# Designing a minibinder for a Selenomonas RES domain-containing protein

Target sequence: MQFYRFECIGSAGYANIRDSMHGILYSSMNHHGDAFARAVDEAVGNAVRFAADVDHPYVSVRLRIMMYSIAATVTAKTKAFNAFTYQRDLKHLTADPIVREMDWRAYVRQKNGTSGIWYMLIGTEYICMDALGQSVTLLARREYTEPIEEKFSIMALAPRFMVKQDGVIFSL

Starting binder sequence: EEEKKKRTKVTLRILGLGNGTLVRIYKEEPTEKDRKMDALFKRAFQGNEDDLYEFLKMEDEDESFEERYRRAR

Co-folded model of the target and the binder:
Amino acid sequence: MQFYRFECIGSAGYANIRDSMHGILYSSMNHHGDAFARAVDEAVGNAVRFAADVDHPYVSVRLRIMMYSIAATVTAKTKAFNAFTYQRDLKHLTADPIVREMDWRAYVRQKNGTSGIWYMLIGTEYICMDALGQSVTLLARREYTEPIEEKFSIMALAPRFMVKQDGVIFSL
Amino acid sequence: EEEKKKRTKVTLRILGLGNGTLVRIYKEEPTEKDRKMDALFKRAFQGNEDDLYEFLKMEDEDESFEERYRRAR
């Protein structure tokens, strides 16, 4: 097991660590490592974009390379956010048969400026976010086997976005 | 065990290039709790949803985040 922590200020700071982090992910996962790396990029991007301190958007990424799994935890102080809103919206999406049949790539392309959560869902097997959205943990097996193209349809049937509040896990 | 958790760190720091481009990269040692968490995640993929929830509950809060955030300002 190898654990790493990456700390940066803003997008310029992240640009200085991104290749090092991606290199660790690519060496630690199968060919799906690029999708997981994209999920981390989007989580960091959200942390910077919605930072409470716009002049000093500090972001911490904890990368845990375990024997069977990988976890990336992105932590930052963000403006007020309601992770239960995302969880509810995902549940609504999976309950509508027409929406469940949508091509996820077409759906994401139509959602300009809001596509980051969908890339996080696609690139991971589980997401756990604290209720205020200041910490998000992205989870996957190191040896992903599911086709990325089918991931959205699979997740629409069994959503894997969870919210943690006061030590309690809320799932759909 | 936790006695080895903080012993090995490699820190790379790039200080302020205009807009505060602080960068820090370092390693942390895994604990026995972390090994238990990895086993829980493996079992979760064998169909045990309770093991996934136990994994997520075992996630430690980042106790030093506030200090690091303060230092980075």

All structures and all shifts in binding described here are computed predictions, with no measurement to confirm them.

## Design 1

Q: What do L52Y and L56R in binder helix 3, with F65M in helix 4, do to the starting sequence?

A: The predicted effect is strongly negative. Originally, L52 touches target Y126 and M162, L56 touches target C128, M162 and I169, and F65 rests against target Y58 and T75–K77. The new binder cannot be placed reliably, so its contacts are unknown, though a charge may suit the greasy site of L56 poorly. The start remains the parent sequence, meaning the best so far, on which each design is built and judged.

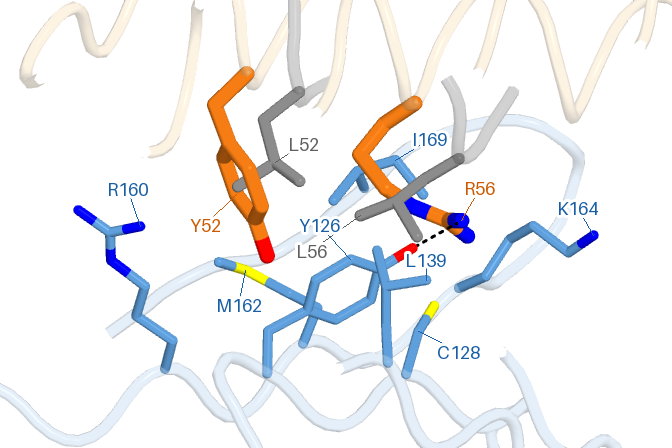
L56R and L52Y near target Y126, C128, M162 and I169, with old side chains gray, new ones orange and target residues blue. These views use one predicted model apiece and draw its polar contacts as dashes; the discussion ignores those that don't recur across predictions.

## Design 2

Q: How does the binder fare with K42S, L52K, F55Y and D62E?

A: These changes are expected to reduce affinity. In the parent sequence, K42 in helix 2 meets target Y68, F55 in helix 3 meets target M66 and L139, and loop residue D62 pairs with target R5. Again no dependable pose emerges. Making positions 52 and 55 more polar may disturb their hydrophobic packing.

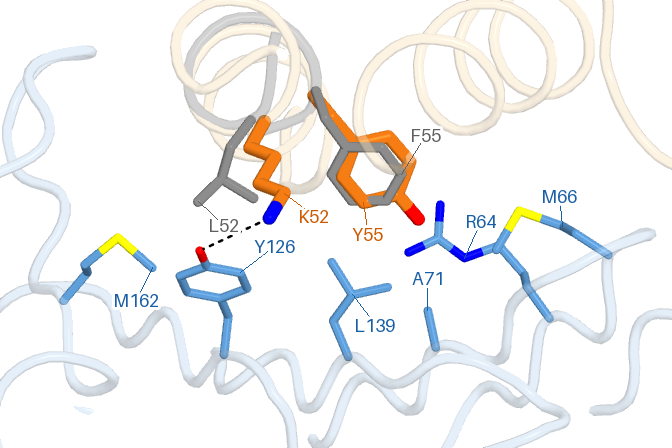
F55Y and L52K near target M66, Y126, L139 and M162.

## Design 3

Q: What follows from I14H in helix 1, Y26F in the binder's strand, and D38Q and K42Y in helix 2?

A: Together they are predicted to impair binding. Without a hydroxyl, F26 loses the side-chain hydrogen bonds to target R5 and E7, while Q38 loses the one to target S69. Position 14 still only grazes target N16, and position 42 still meets target Y68. The missing polar contacts are a plausible cause.

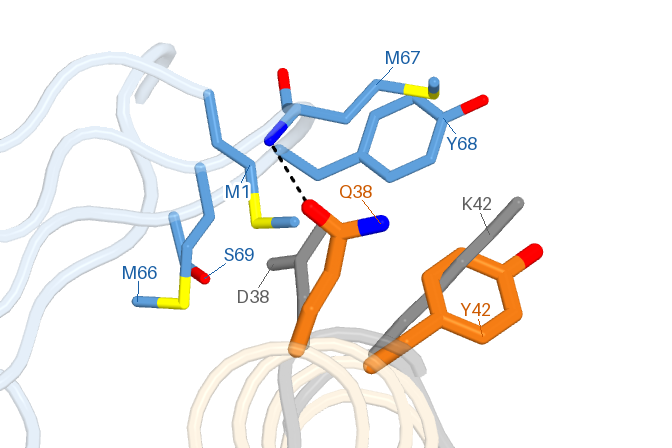
D38Q and K42Y beside target M1 and M66–S69.

## Design 4

Q: What happens with I25R alone, in the binder's strand?

A: The change is predicted to be harmful. I25 packs against target F6 and I17, whereas R25 lies against target Y4. The neighboring backbone bonds also rearrange: binder R24 switches from target E7 to R5, displacing binder Y26. A hydrophobic side chain reaching both F6 and I17 probably keeps the strands aligned.

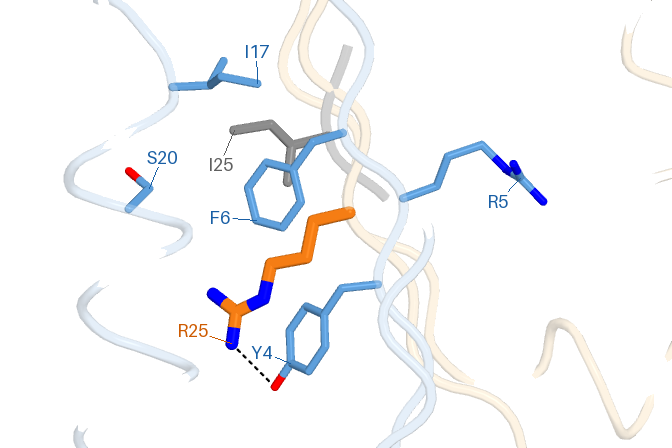
I25R among target Y4, F6 and I17.

## Design 5

Q: Does E66D, in helix 4, matter?

A: It is predicted to be harmless, with no real gain either. Both acids form a salt bridge with target K77, which suggests that side-chain length matters little here. The parent sequence keeps E66.

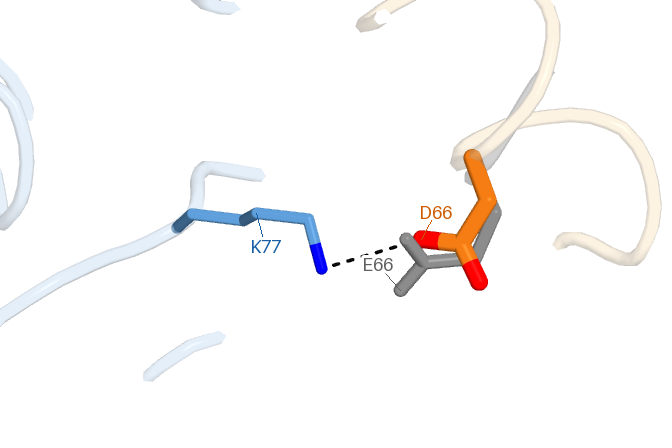
E66D beside target K77.

## Design 6

Q: What is the effect of combining D38Q, Y53H, K57N and D62F?

A: The predicted effect is negative. Q38 again lacks the hydrogen bond to target S69. In helix 3, H53 keeps target I169 but loses M162 and S171, and N57 moves from target I169 to G167. F62 trades a salt bridge with target R5 for packing on T75 and Q134. Any of these losses could contribute.

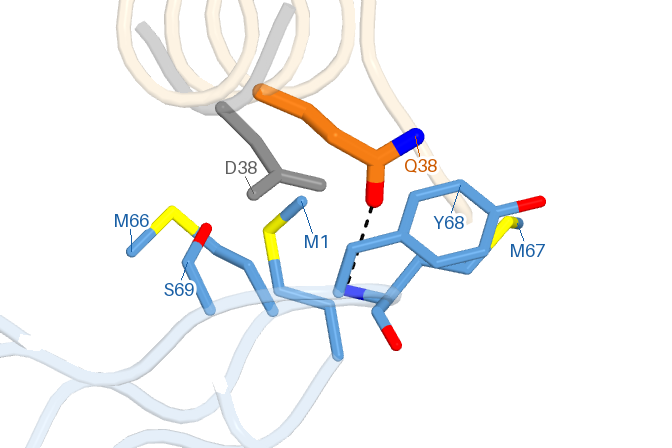
D38Q beside target M1 and M66–S69.

## Design 7

Q: How do T21S, just before the strand, and L56F and K57R, in helix 3, affect binding?

A: They are expected to enhance affinity greatly. F56 keeps the leucine's contacts with target C128, M162 and I169 and adds Y126, T137 and L139. S21 gives up packing on target A12, and R57 only brushes target I169, where K57 packs. The larger ring filling a mostly hydrophobic patch is the likeliest explanation, although it is not tested alone. All three changes enter the parent sequence.

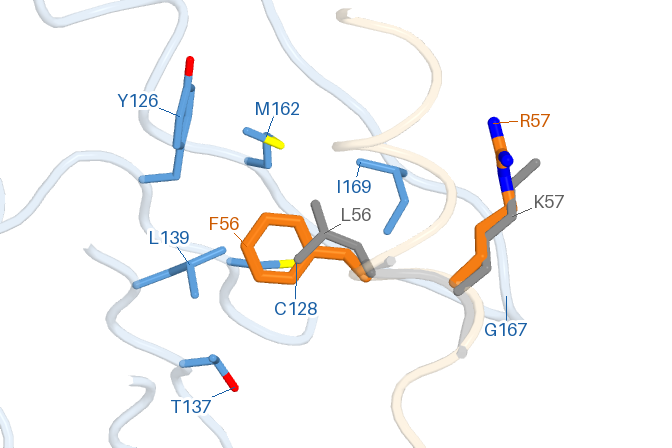
L56F and K57R near target Y126, C128, T137, L139, M162 and I169.

## Design 8

Q: What does F41A, in helix 2, do?

A: This change is predicted to improve binding. F41 lies against target S69, Y126 and L139–R141, while A41 makes only faint contact. However, binder F45, one turn along, now reaches target S69 and L139, and binder D34 gains a salt bridge with target R62. Removing one ring may give its neighbor room to settle. A41 is carried forward.

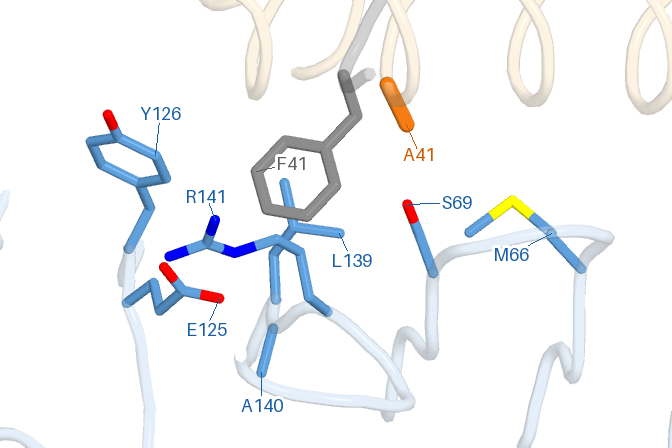
F41A near target S69, Y126 and L139–R141.

## Design 9

Q: What comes of E1S at the N-terminus, E32K and R35Y in helix 2, and E59D after helix 3?

A: The predicted effect is positive. Positions 1 and 32 have no lasting target contact before or after, and Y35 touches target M1 as R35 does. D59 keeps the salt bridge with target R64 and exchanges packing on T137 for a backbone hydrogen bond to K164. Binder D38 also gains contacts with target M67 and Y68. These modest shifts do not single out a cause. All four changes join the parent sequence.

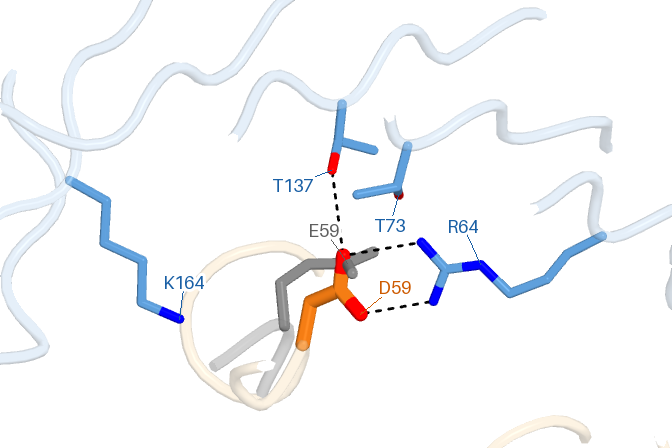
E59D near target R64, T137 and K164.

## Design 10

Q: How does the parent sequence respond to Y53L, F65K and R68F?

A: Binding is predicted to be impaired. L53 retains only target I169, and K65 leaves target Y58, T75 and A76 for Q134. In helix 4, R68 forms a salt bridge with target E7 and hydrogen bonds with Y58 and S60; F68 offers only packing, which probably cannot compensate.

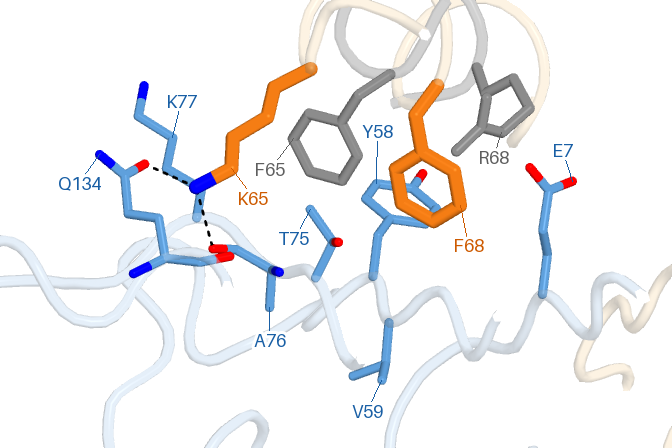
R68F and F65K near target E7, Y58, T75 and Q134.

## Design 11

Q: What about R13T in helix 1, together with I25V and R68Q?

A: This set is expected to reduce affinity. Position 13 has no stable target contact either way. The shorter V25 touches target F6 but misses I17. Q68 preserves hydrogen bonds to target Y58 and S60 but, being neutral, cannot form the salt bridge with E7. Both losses may count.

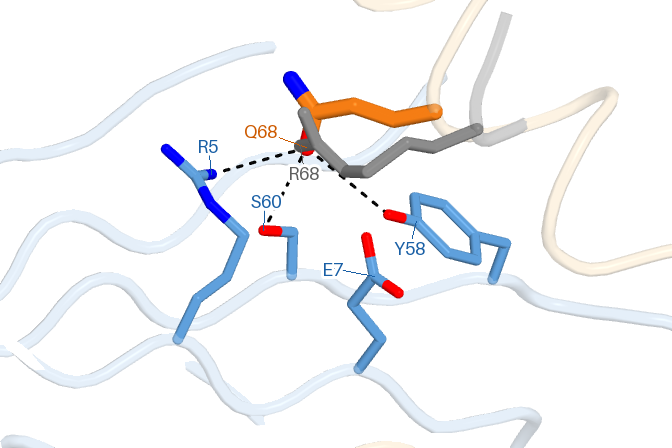
R68Q among target R5, E7, Y58 and S60.

## Design 12

Q: What results from L22K and Y26V in the strand, plus F56L and Y69E?

A: The combination is predicted to be harmful. K22 loses a backbone hydrogen bond with target I9, and V26 keeps only its backbone pairing with target R5. L56 gives up target Y126, T137 and L139, consistent with phenylalanine suiting that patch. In helix 4, E69 loses the tyrosine's contact with target K77 and sits near target D53, which may repel it.

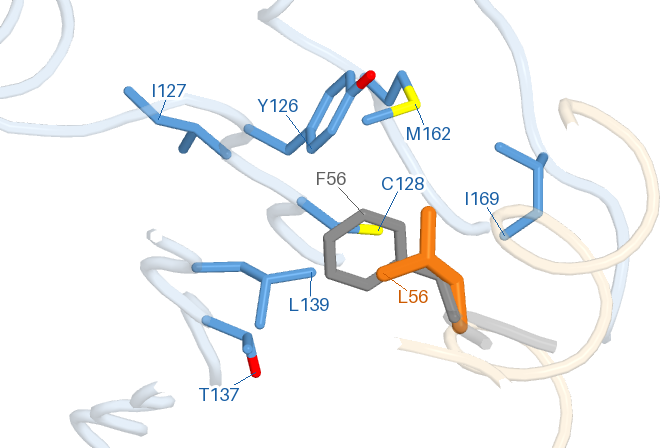
F56L near target Y126, C128, T137, L139 and M162.

## Design 13

Q: Where do R13Y, Y26Q, F65V and A72K lead?

A: Their predicted effect is negative. Y13 makes no lasting contact, and Q26 loses the tyrosine's side-chain contacts with target R5 and E7. V65 still covers target Y58, T75 and A76, adding K77. In helix 4, K72 swaps packing on target Y58 for a salt bridge with E7. Losing Y26 may outweigh the additions, but the contacts do not settle it.

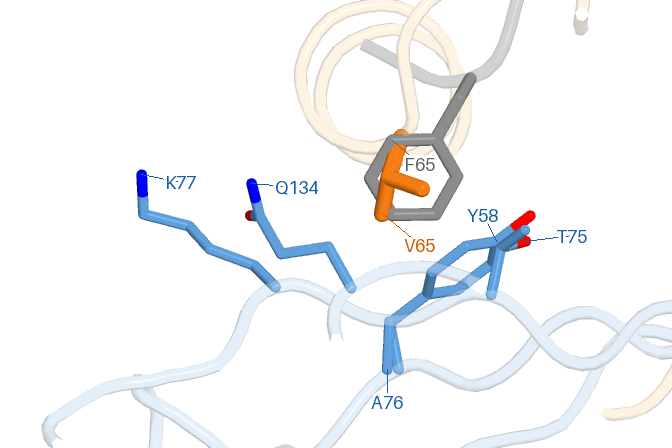
F65V beside target Y58 and T75–K77.

## Design 14

Q: What do F45R in helix 2 and Y53W and F55Q in helix 3 do?

A: They are expected to reduce affinity sharply. F45 contacts target S69, E125, Y126 and L139–R141; R45 abandons them all for Y68. W53 gains target Y126 but loses the hydrogen bond to S171, and Q55 exchanges packing on target M66 for a hydrogen bond to S69. Replacing two phenylalanines with polar residues probably undermines the hydrophobic center of the interface.

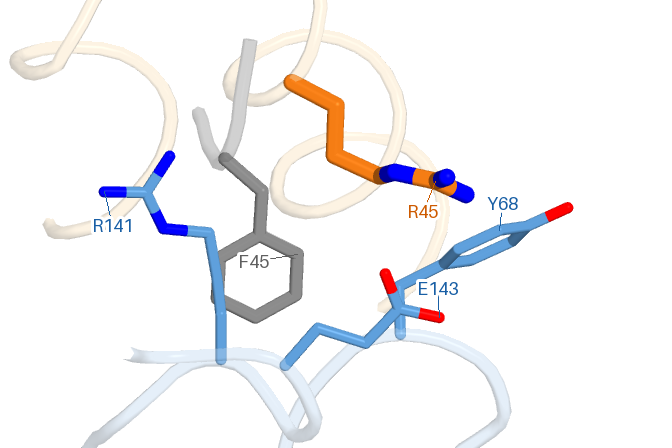
F45R near target Y68, R141 and E143, with the old binder laid onto the new pose.

## Design 15

Q: What does R68F do on its own?

A: It is predicted to impair binding. F68 packs against target Y58 and V59, losing the salt bridge with E7 and the hydrogen bonds to Y58 and S60. Those polar contacts appear to be worth the cost of placing arginine near the like-charged target R5.

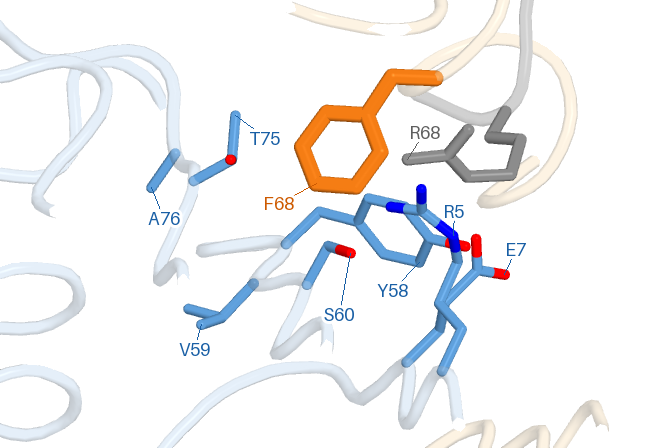
R68F among target R5, E7 and Y58–S60.

## Design 16

Q: How do R24V and K27R in the strand act alongside F45I and F65A?

A: The changes are predicted to be harmful, and the binder shifts position. V24 loses the salt bridge with target E7 and pairs its backbone with R5 instead. R27 leaves target Y4, I45 loses target S69, Y126 and A140 while gaining Y68, and A65 has no lasting contact. Binder I25 also leaves target F6 and I17. Several anchors seem to loosen at once.

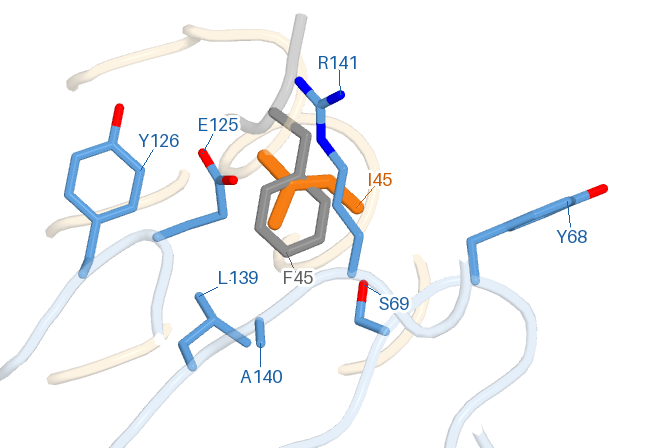
F45I near target Y68, E125, Y126, L139 and R141.

## Design 17

Q: What is the outcome of I25W, D38L, L52M and Y53V?

A: Affinity is expected to fall. W25 touches target Y4, F6, S20 and I24 but misses I17. L38 loses the aspartate's hydrogen bonds to target M67–S69. M52 exchanges target M162 for L139, and V53 keeps only target I169. Added bulk at position 25 apparently does not offset these losses.

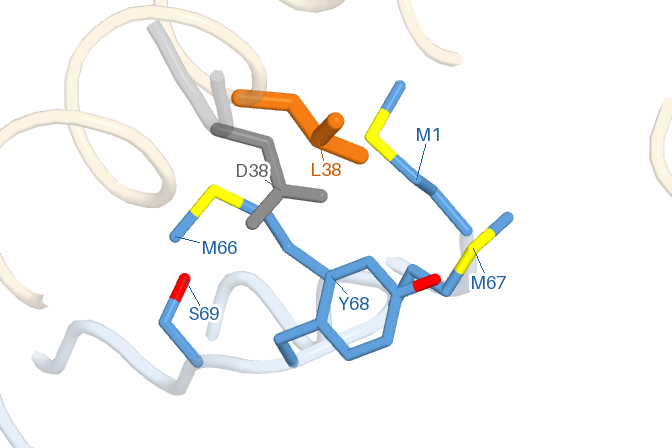
D38L beside target M1 and M66–S69.

## What the target wants

Design 9 is the best overall and is predicted to bind far better than the start. It carries E1S, T21S, E32K, R35Y, F41A, L56F, K57R and E59D.

Final binder sequence: SEEKKKRTKVTLRILGLGNGSLVRIYKEEPTKKDYKMDALAKRAFQGNEDDLYEFFRMDDEDESFEERYRRAR

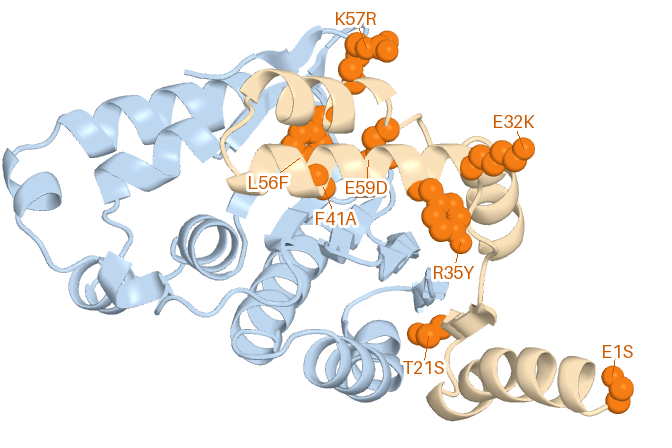
The final complex, with the target pale blue, the binder pale orange and side chains that differ from the start as orange spheres.

The predictions favor a binder strand, extending through residues 22–28, paired with target F3–I9. Binder I25 should reach both target F6 and I17, with R24 and Y26 engaging target E7 and R5.

They also favor hydrophobic binder residues F45, L52, Y53, F55 and F56 over the target surface around Y126, L139, M162 and I169, with a small alanine at 41. Around this center, they favor binder D38 bonding to target M67–S69, R68 bridging to target E7, and acids at 59 and 66 facing target R64 and K77. Either acid serves at 66.

The predictions disfavor arginine at 25 and phenylalanine at 68, each tested alone. Evidence from combined changes is less certain, but argues against adding charges to the hydrophobic center or replacing binder Y26, D38 or Y53.